The binder covered a patch of the polymerase beta nucleotidyltransferase domain-containing protein from Cyanophyceae where a helix lies beside a strand and the loop that follows it. The helix offered a hydrophobic face bordered by polar and charged side chains, and the strand offered backbone groups in acidic surroundings.

Target sequence: MLTARKNRAEFLLQMKKLQQQGWQAARQAAATLKEEFGANRVVLFGSMLDHQHMTWHSDIDLAVWGIETNHYLRAGAVAERGHHFSIDLIDAESSPPHIQAAIQQGIEL

Starting minibinder, 63 residues: QLTAAERAADALQPVLNFLRAYFREHRPGARPQPRHGRSPRGIRFRITFENPERRFVFEFRFQ

Modelled complex:
């Protein structure tokens, strides 16, 4: 139906705008993780890489190297400052193989 | 000033420390993967301990 195709196209345009906001927030979060928590590498992965996989509630998925385990929960919470996205922070070195594969297809920040 | 998510993270830290010590002693090789997220119903933390044999998931909700 033409109306259904038009609504899908409008939704995808909105998701592309949301993705752009999400990448900006992800870069801000990565800077915070590096500066305040000692992260030496941060990779964005997951649904934020492709607006066609996003919803209005999509999280920012970040893989991180170099954050001490006892600071990890605080780091994830602090990374949410200054934007409206939820951060899903994962320790890259201890992640299972399917997550490591997803991280390899991510974008380094 | 701490946000609500930061306060929740600080409150959960002793629980994570206990779980890490427990799994180090009783399930060698199981590594913690704490995760943090939000939903309309509040702040959620998920802590997964996983090795090739077993997976244990603990979920905590605040507010």
């Amino acid at each position: 139906m033409l109306t259904a195709r038009k609504n899908r196209a409008e939704f995808l345009l909105q998701m592309k705008k949301l993705q752009q906001q999400g990448w900006q927030a992800a870069r801000q979060a990565a800077a915070t993780l590096k500066e305040e928590f000692g992260a030496n590498r941060v990779v964005l992965f997951g649904s934020m890489l492709d607006h066609q996989h996003m919803t209005w509630h999509s999280d920012i998925d970040l893989a991180v190297w170099g954050i001490e385990t006892n600071h990890y929960l605080r780091a994830g919470a602090v990374a949410e400052r200054g934007h409206h996205f939820s951060i899903d922070l994962i320790d890259a070195e201890s992640s299972p193989p399917h997550i490591q594969a997803a991280i390899q297809q991510g974008i380094e920040l | 000033q701490l946000t609500a998510a930061e306060r929740a993270a600080d409150a959960l830290q002793p629980v994570l420390n206990f779980l890490r010590a427990y799994f180090r002693e009783h399930r060698p090789g199981a590594r913690p993967q704490p995760r943090h997220g939000r939903s309309p119903r509040g702040i959620r933390f998920r802590i997964t301990f996983e090795n090739p044999e077993r997976r244990f998931v603990f979920e905590f909700r605040f507010q």

Every structure was computed rather than measured, as was each verdict on whether binding rose, fell or held steady.

At the start, binder residues A9, L12 and L16 on the helix, P34 on the first strand and F45 on the second gathered around target L73. Binder E6 and D10, also on the helix, formed salt bridges with target R81 and R74. Along the binder's first strand, R35 paired with target D88, while H36 and R38 met target E80.

Trial 1 introduced D10→E/Q33→T, and computed binding stayed about level, so the starting design was kept. The longer glutamate lost the salt bridge to target R74, and the threonine only grazed target S94, whose backbone the glutamine had hydrogen-bonded. Neither original interaction seemed indispensable.

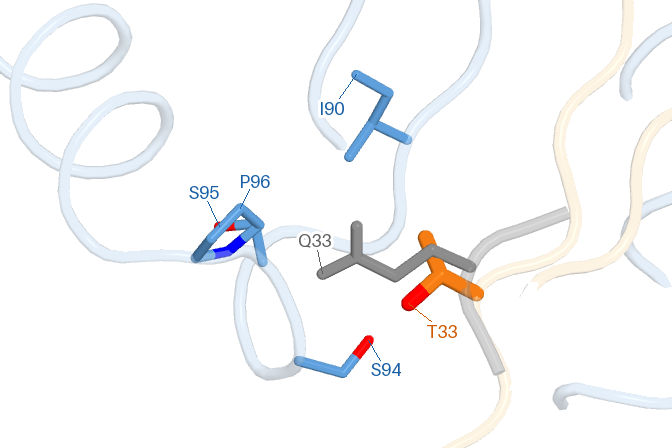
Binder Q33→T beside target I90, S94, S95 and P96, with the old side chain gray, the new one orange and target residues blue. Only one of the repeated predictions is pictured each time, with dashes for its possible hydrogen bonds; some don't hold up in repeat predictions, and the text doesn't count them.

In trial 2, Q33→T/P34→I ranked higher and became the best design so far. This time T33 rested against target I90 and hydrogen-bonded to S94. Binder I34 kept the proline's contact with target Y72 but not L73, and binder R35 gained a salt bridge to target D61. Replacing proline with a β-branched residue may have regularized the strand, although that mutation was not tested alone.

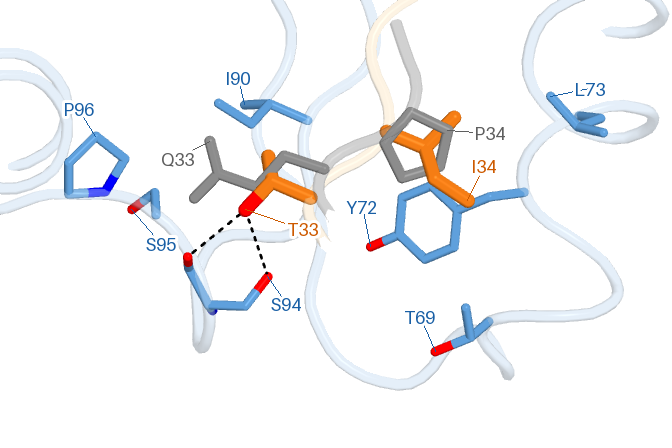
Binder P34→I and Q33→T among target Y72, L73, I90 and S94.

Trial 3, L16→V/N17→Y, was predicted to impair binding and was dropped. Valine still reached target L73, but tyrosine found no lasting partner, and binder Q13 lost a hydrogen bond to the backbone of target N70. Valine is shorter than leucine and less suited to a helix, which may have disturbed the fit.

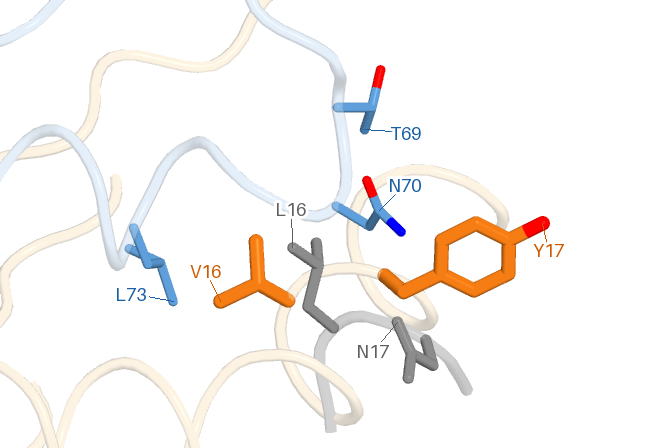
Binder L16→V and N17→Y near target T69, N70 and L73.

With R35→I/R38→N/F45→D in trial 4, computed binding went down. Isoleucine gave up the salt bridges to target D61 and D88, and asparagine replaced the one to target E80 with a hydrogen bond. Aspartate put a charge against hydrophobic target L73. Either the lost charge pairing or that mismatch could account for the rejection.

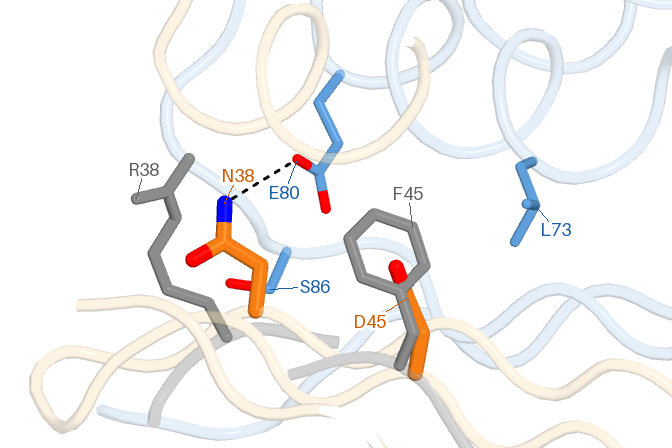
Binder R38→N and F45→D with target L73, E80 and S86.

Trial 5 tested A5→K/Q13→S, which ranked about the same and was not retained. On the binder's helix, lysine kept the contact with target A77 and formed a salt bridge to E80, while binder R38 lost its own bridge to that glutamate. Serine lost the hydrogen bond to target N70. Gains and losses may have cancelled.

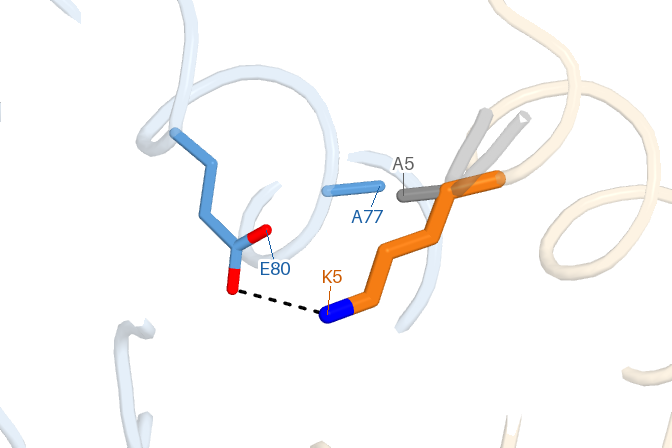
Binder A5→K next to target A77 and E80.

The pair R35→K/R38→E, in trial 6, was disfavored by the calculation. Lysine paired with target D59 in place of D61 and D88. Glutamate at binder position 38 brought a negative charge close to target E80, so a former attraction probably became a repulsion. Both arginines stayed.

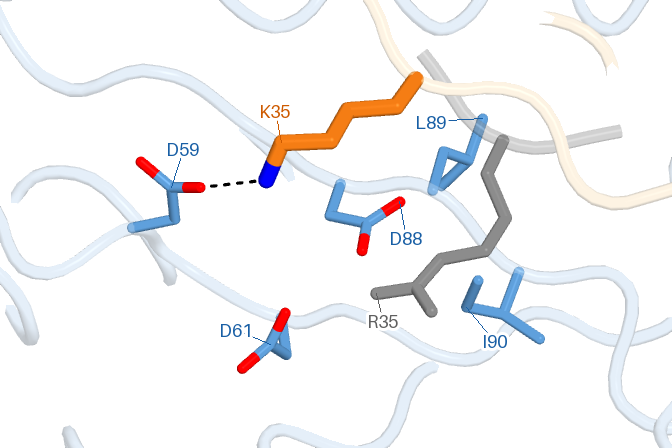
Binder R35→K among target D59, D61, D88 and I90.

Trial 7 combined R20→H/R35→K and ranked lower. On the binder's helix, histidine still touched target T69 but lost the hydrogen bond to N70. Lysine held target D88 and I90 but not D61. Arginine's broad guanidinium group may suit this acidic patch better, though lysine was never tried by itself.

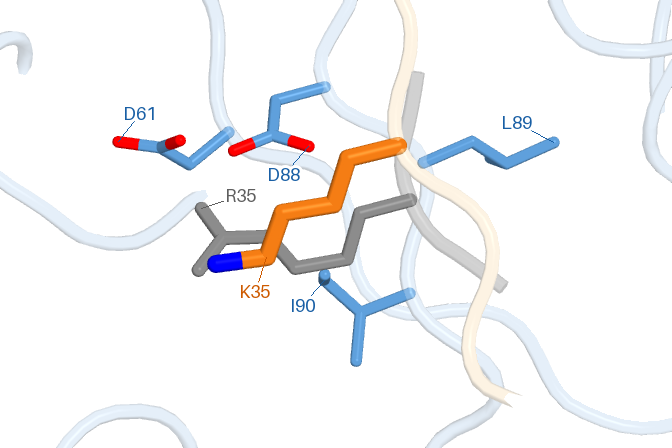
Binder R35→K facing target D61, D88, L89 and I90.

In trial 8, R20→L/F45→Y was predicted to improve binding, and both mutations were carried forward. Leucine lay against target T69 and N70, exchanging a hydrogen bond for close packing, while tyrosine kept an aromatic ring on target L73. Binder P32 and H36 gained contacts with target T69 and I87, respectively. A snugger fit may have outweighed the loss of binder I34's contact with target Y72 and R35's bridge to target D61.

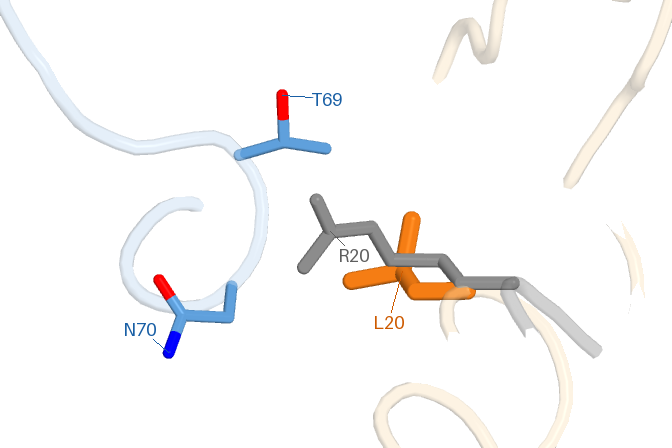
Binder R20→L alongside target T69 and N70.

Trial 9 brought A9→N/I34→W, and computed binding fell sharply. Isoleucine had only brushed the target, whereas tryptophan spread across target V64, I67, T69, Y72 and L89 through D91. Asparagine added a hydrogen bond to the backbone of target R74. However, binder E6 left target A77, and binder H36 left target I87. The larger side chains may have displaced their neighbors, so that added contact did not mean a better fit.

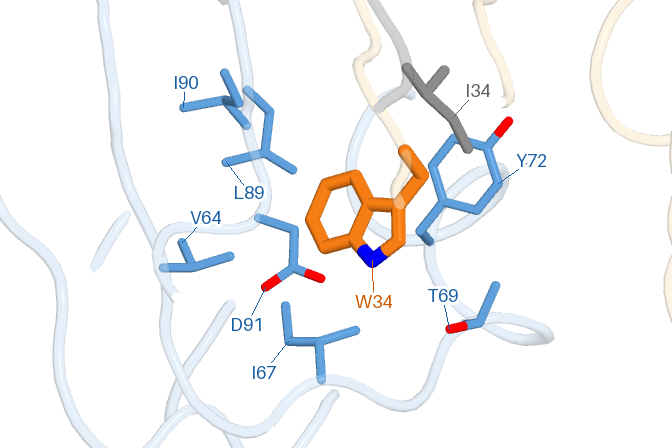
Binder I34→W amid target V64, I67, T69, Y72, L89, I90 and D91.

The calculation for trial 10, Y22→F/T33→Q/H36→R, favored the variant, making it the best design so far. Arginine turned histidine's hydrogen bond with target E80 into a salt bridge and kept the bond to the backbone of target I87. Binder position 22 remained off the interface, and the restored Q33 only skimmed the target loop. The new charge pair is a plausible cause, but its effect was not isolated.

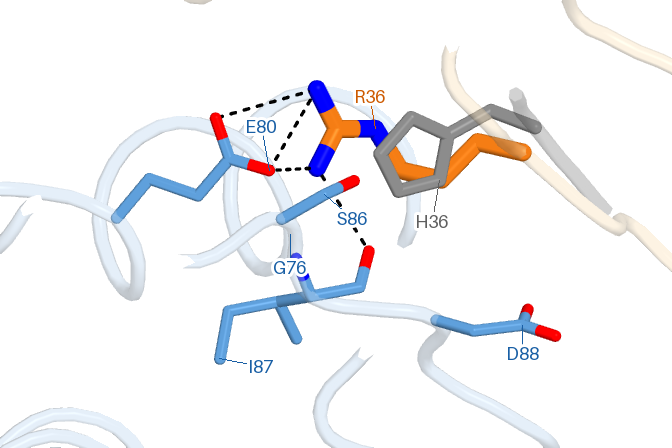
Binder H36→R with target G76, E80, S86, I87 and D88.

Trial 11, L12→K/L20→R/R36→K, ranked far lower. Lysine at binder position 12 largely withdrew from target L73, and R20 hydrogen-bonded to target T69 but left N70. Binder K36 preserved the salt bridge to target E80 without the bond to the I87 backbone. Keeping that charge pair apparently could not offset the lost packing and hydrogen bonding.

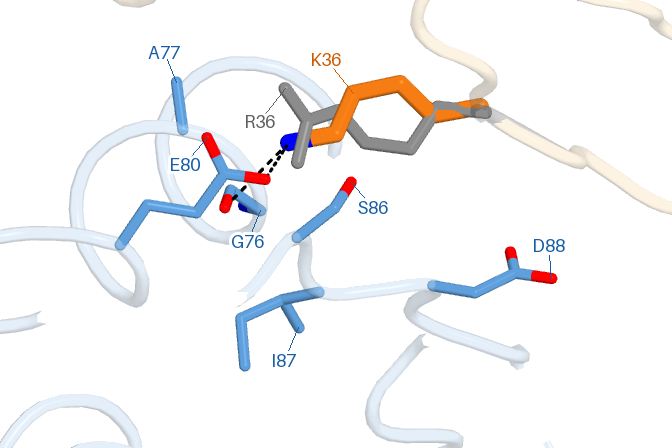
Binder R36→K near target A77, E80, S86 and I87.

In trial 12, E6→P/D10→T/R35→G was strongly disfavored. The binder could not be placed reliably on the target, so its new contacts were unknown. The mutations removed the side chains that had paired with target R81, R74 and D88. Proline can also distort a helix and glycine can loosen a strand, so the fold itself may have suffered.

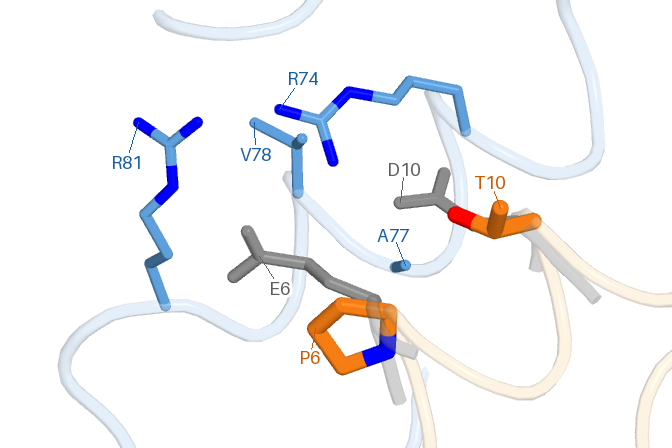
Binder E6→P and D10→T with target R74, A77, V78 and R81.

After Q13→M/R38→A in trial 13, computed binding dropped steeply. Methionine lay against target N70 and L73 but lacked glutamine's hydrogen bond to the N70 backbone. Alanine scarcely reached target S86, on which arginine had rested, and binder L20 lost target N70. Removing a positive charge near the acidic patch may also have mattered, since the contact changes alone seemed modest for so large a fall.

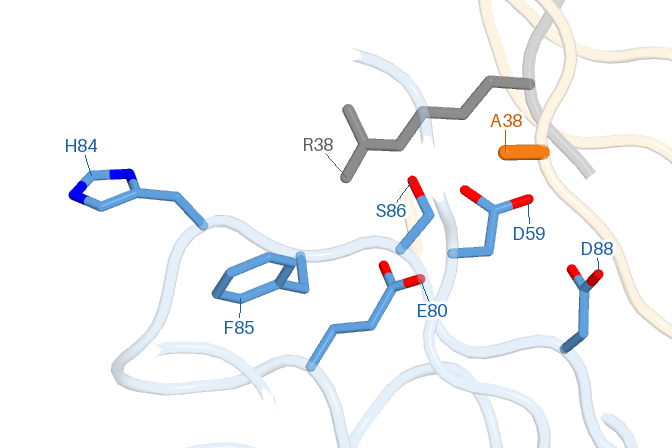
Binder R38→A near target D59, E80, H84 and S86.

Trial 14 made E6→Q/D10→E/P32→N, with little change in rank, and the best design so far stood. Glutamine kept contact with target V78 but gave up A77 and the salt bridge to R81, while glutamate preserved the bridge to target R74. On the first strand, asparagine hydrogen-bonded to target S94. The R81 pairing thus appeared replaceable, at least in this combination.

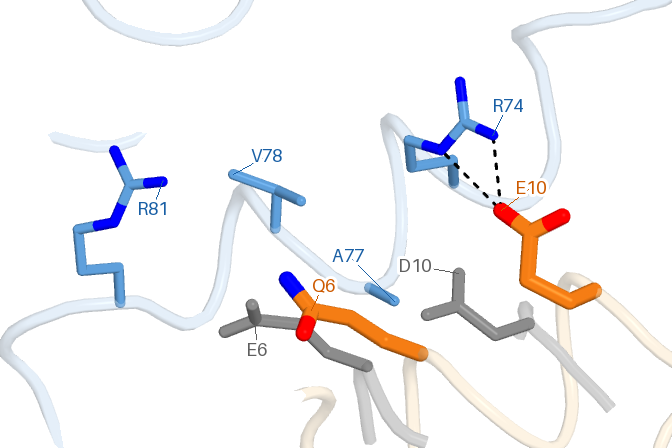
Binder E6→Q and D10→E opposite target R74, A77, V78 and R81.

The mutations of trial 15, R27→A/S39→D, left computed binding essentially unchanged and were not adopted. Both positions lay in binder loops and had no persistent contact with the target before or after, which probably explains why altering their charges mattered so little.

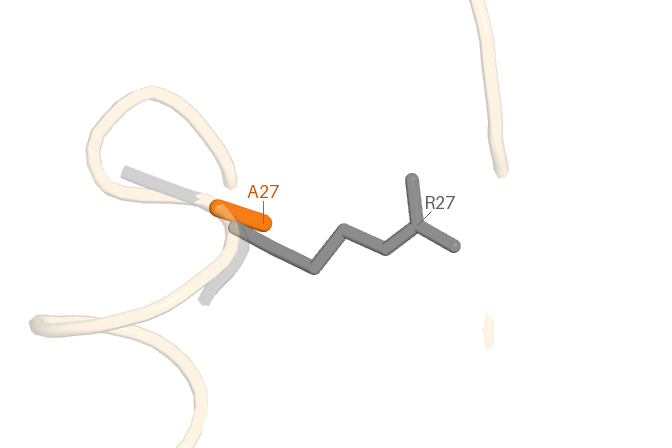
Binder R27→A, with no target residue near enough to be drawn.

In trial 16, A9→R/Y45→Q was predicted to impair binding severely. No dependable model of the complex emerged. Both original side chains had touched target L73, so a bulky charged residue in place of alanine, together with a polar amide in place of the ring, may have broken up that hydrophobic cluster.

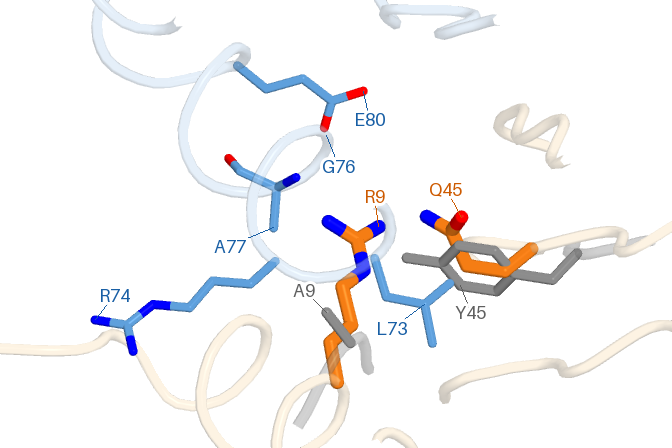
Binder A9→R and Y45→Q with target L73, R74, G76, A77 and E80.

Trial 17 examined Q13→D/Q33→M/Y45→W, which ranked much lower. Aspartate lost the hydrogen bond to the backbone of target N70, and methionine settled against target P96. Tryptophan still met target L73, but binder I34 shifted from that leucine to target Y72. Crowding by the larger ring may have contributed, though the contacts did not single out a cause.

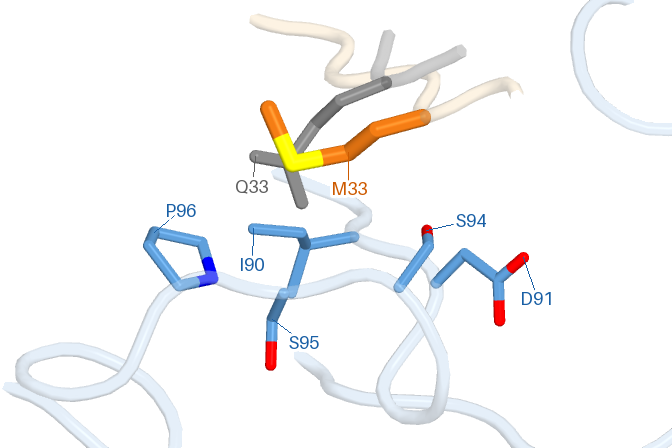
Binder Q33→M beside target I90, S94, S95 and P96.

For trial 18, L16→V/Q33→F, computed binding went down markedly. Phenylalanine pressed against target I90, S94, S95 and P96, which glutamine had only skimmed, and valine still touched target L73. These contacts did not explain the decline. Valine at binder position 16 had also accompanied a loss in trial 3, casting suspicion on it without proving it responsible.

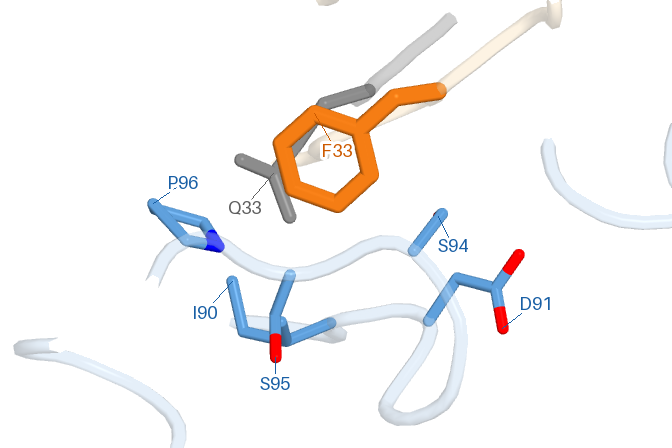
Binder Q33→F beside target I90, S94, S95 and P96.

The best design overall came from trial 10 and ranked far higher than the start, with a confidently predicted interface. It carried R20→L/Y22→F/P34→I/H36→R/F45→Y, position 33 having returned to glutamine.

Final sequence: QLTAAERAADALQPVLNFLLAFFREHRPGARPQIRRGRSPRGIRYRITFENPERRFVFEFRFQ

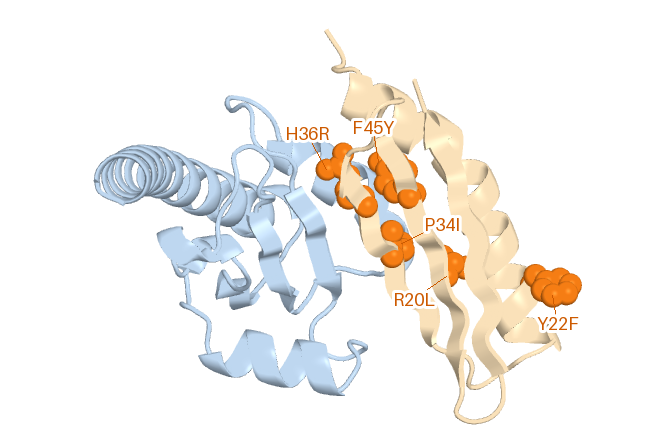
The whole final complex, with the target pale blue, the binder pale orange and side chains that differ from the start as orange spheres.

The predictions favor a binder that surrounds target L73 with well-fitted, largely nonpolar side chains: a small alanine at 9, leucines at 12 and 16, isoleucine at 34 and a single aromatic ring, as in tyrosine, at 45. Beside this cluster, they favor leucine at 20 against target T69 and N70. Along the binder's first strand they favor arginines, with R35 at target D88, R36 spanning target E80 and the I87 backbone, and R38 at target S86. Binder E6, D10 and Q13 supply polar contacts to target R81, R74 and N70, though each tolerated a polar replacement in some combination.

The calculations disfavor designs that put charge or extra bulk into the hydrophobic cluster, shorten binder L16 to valine, replace those strand arginines even with lysine, or introduce proline and glycine into the contacting helix and strand. Because mutations always came in groups, each of these preferences is an inference from combinations.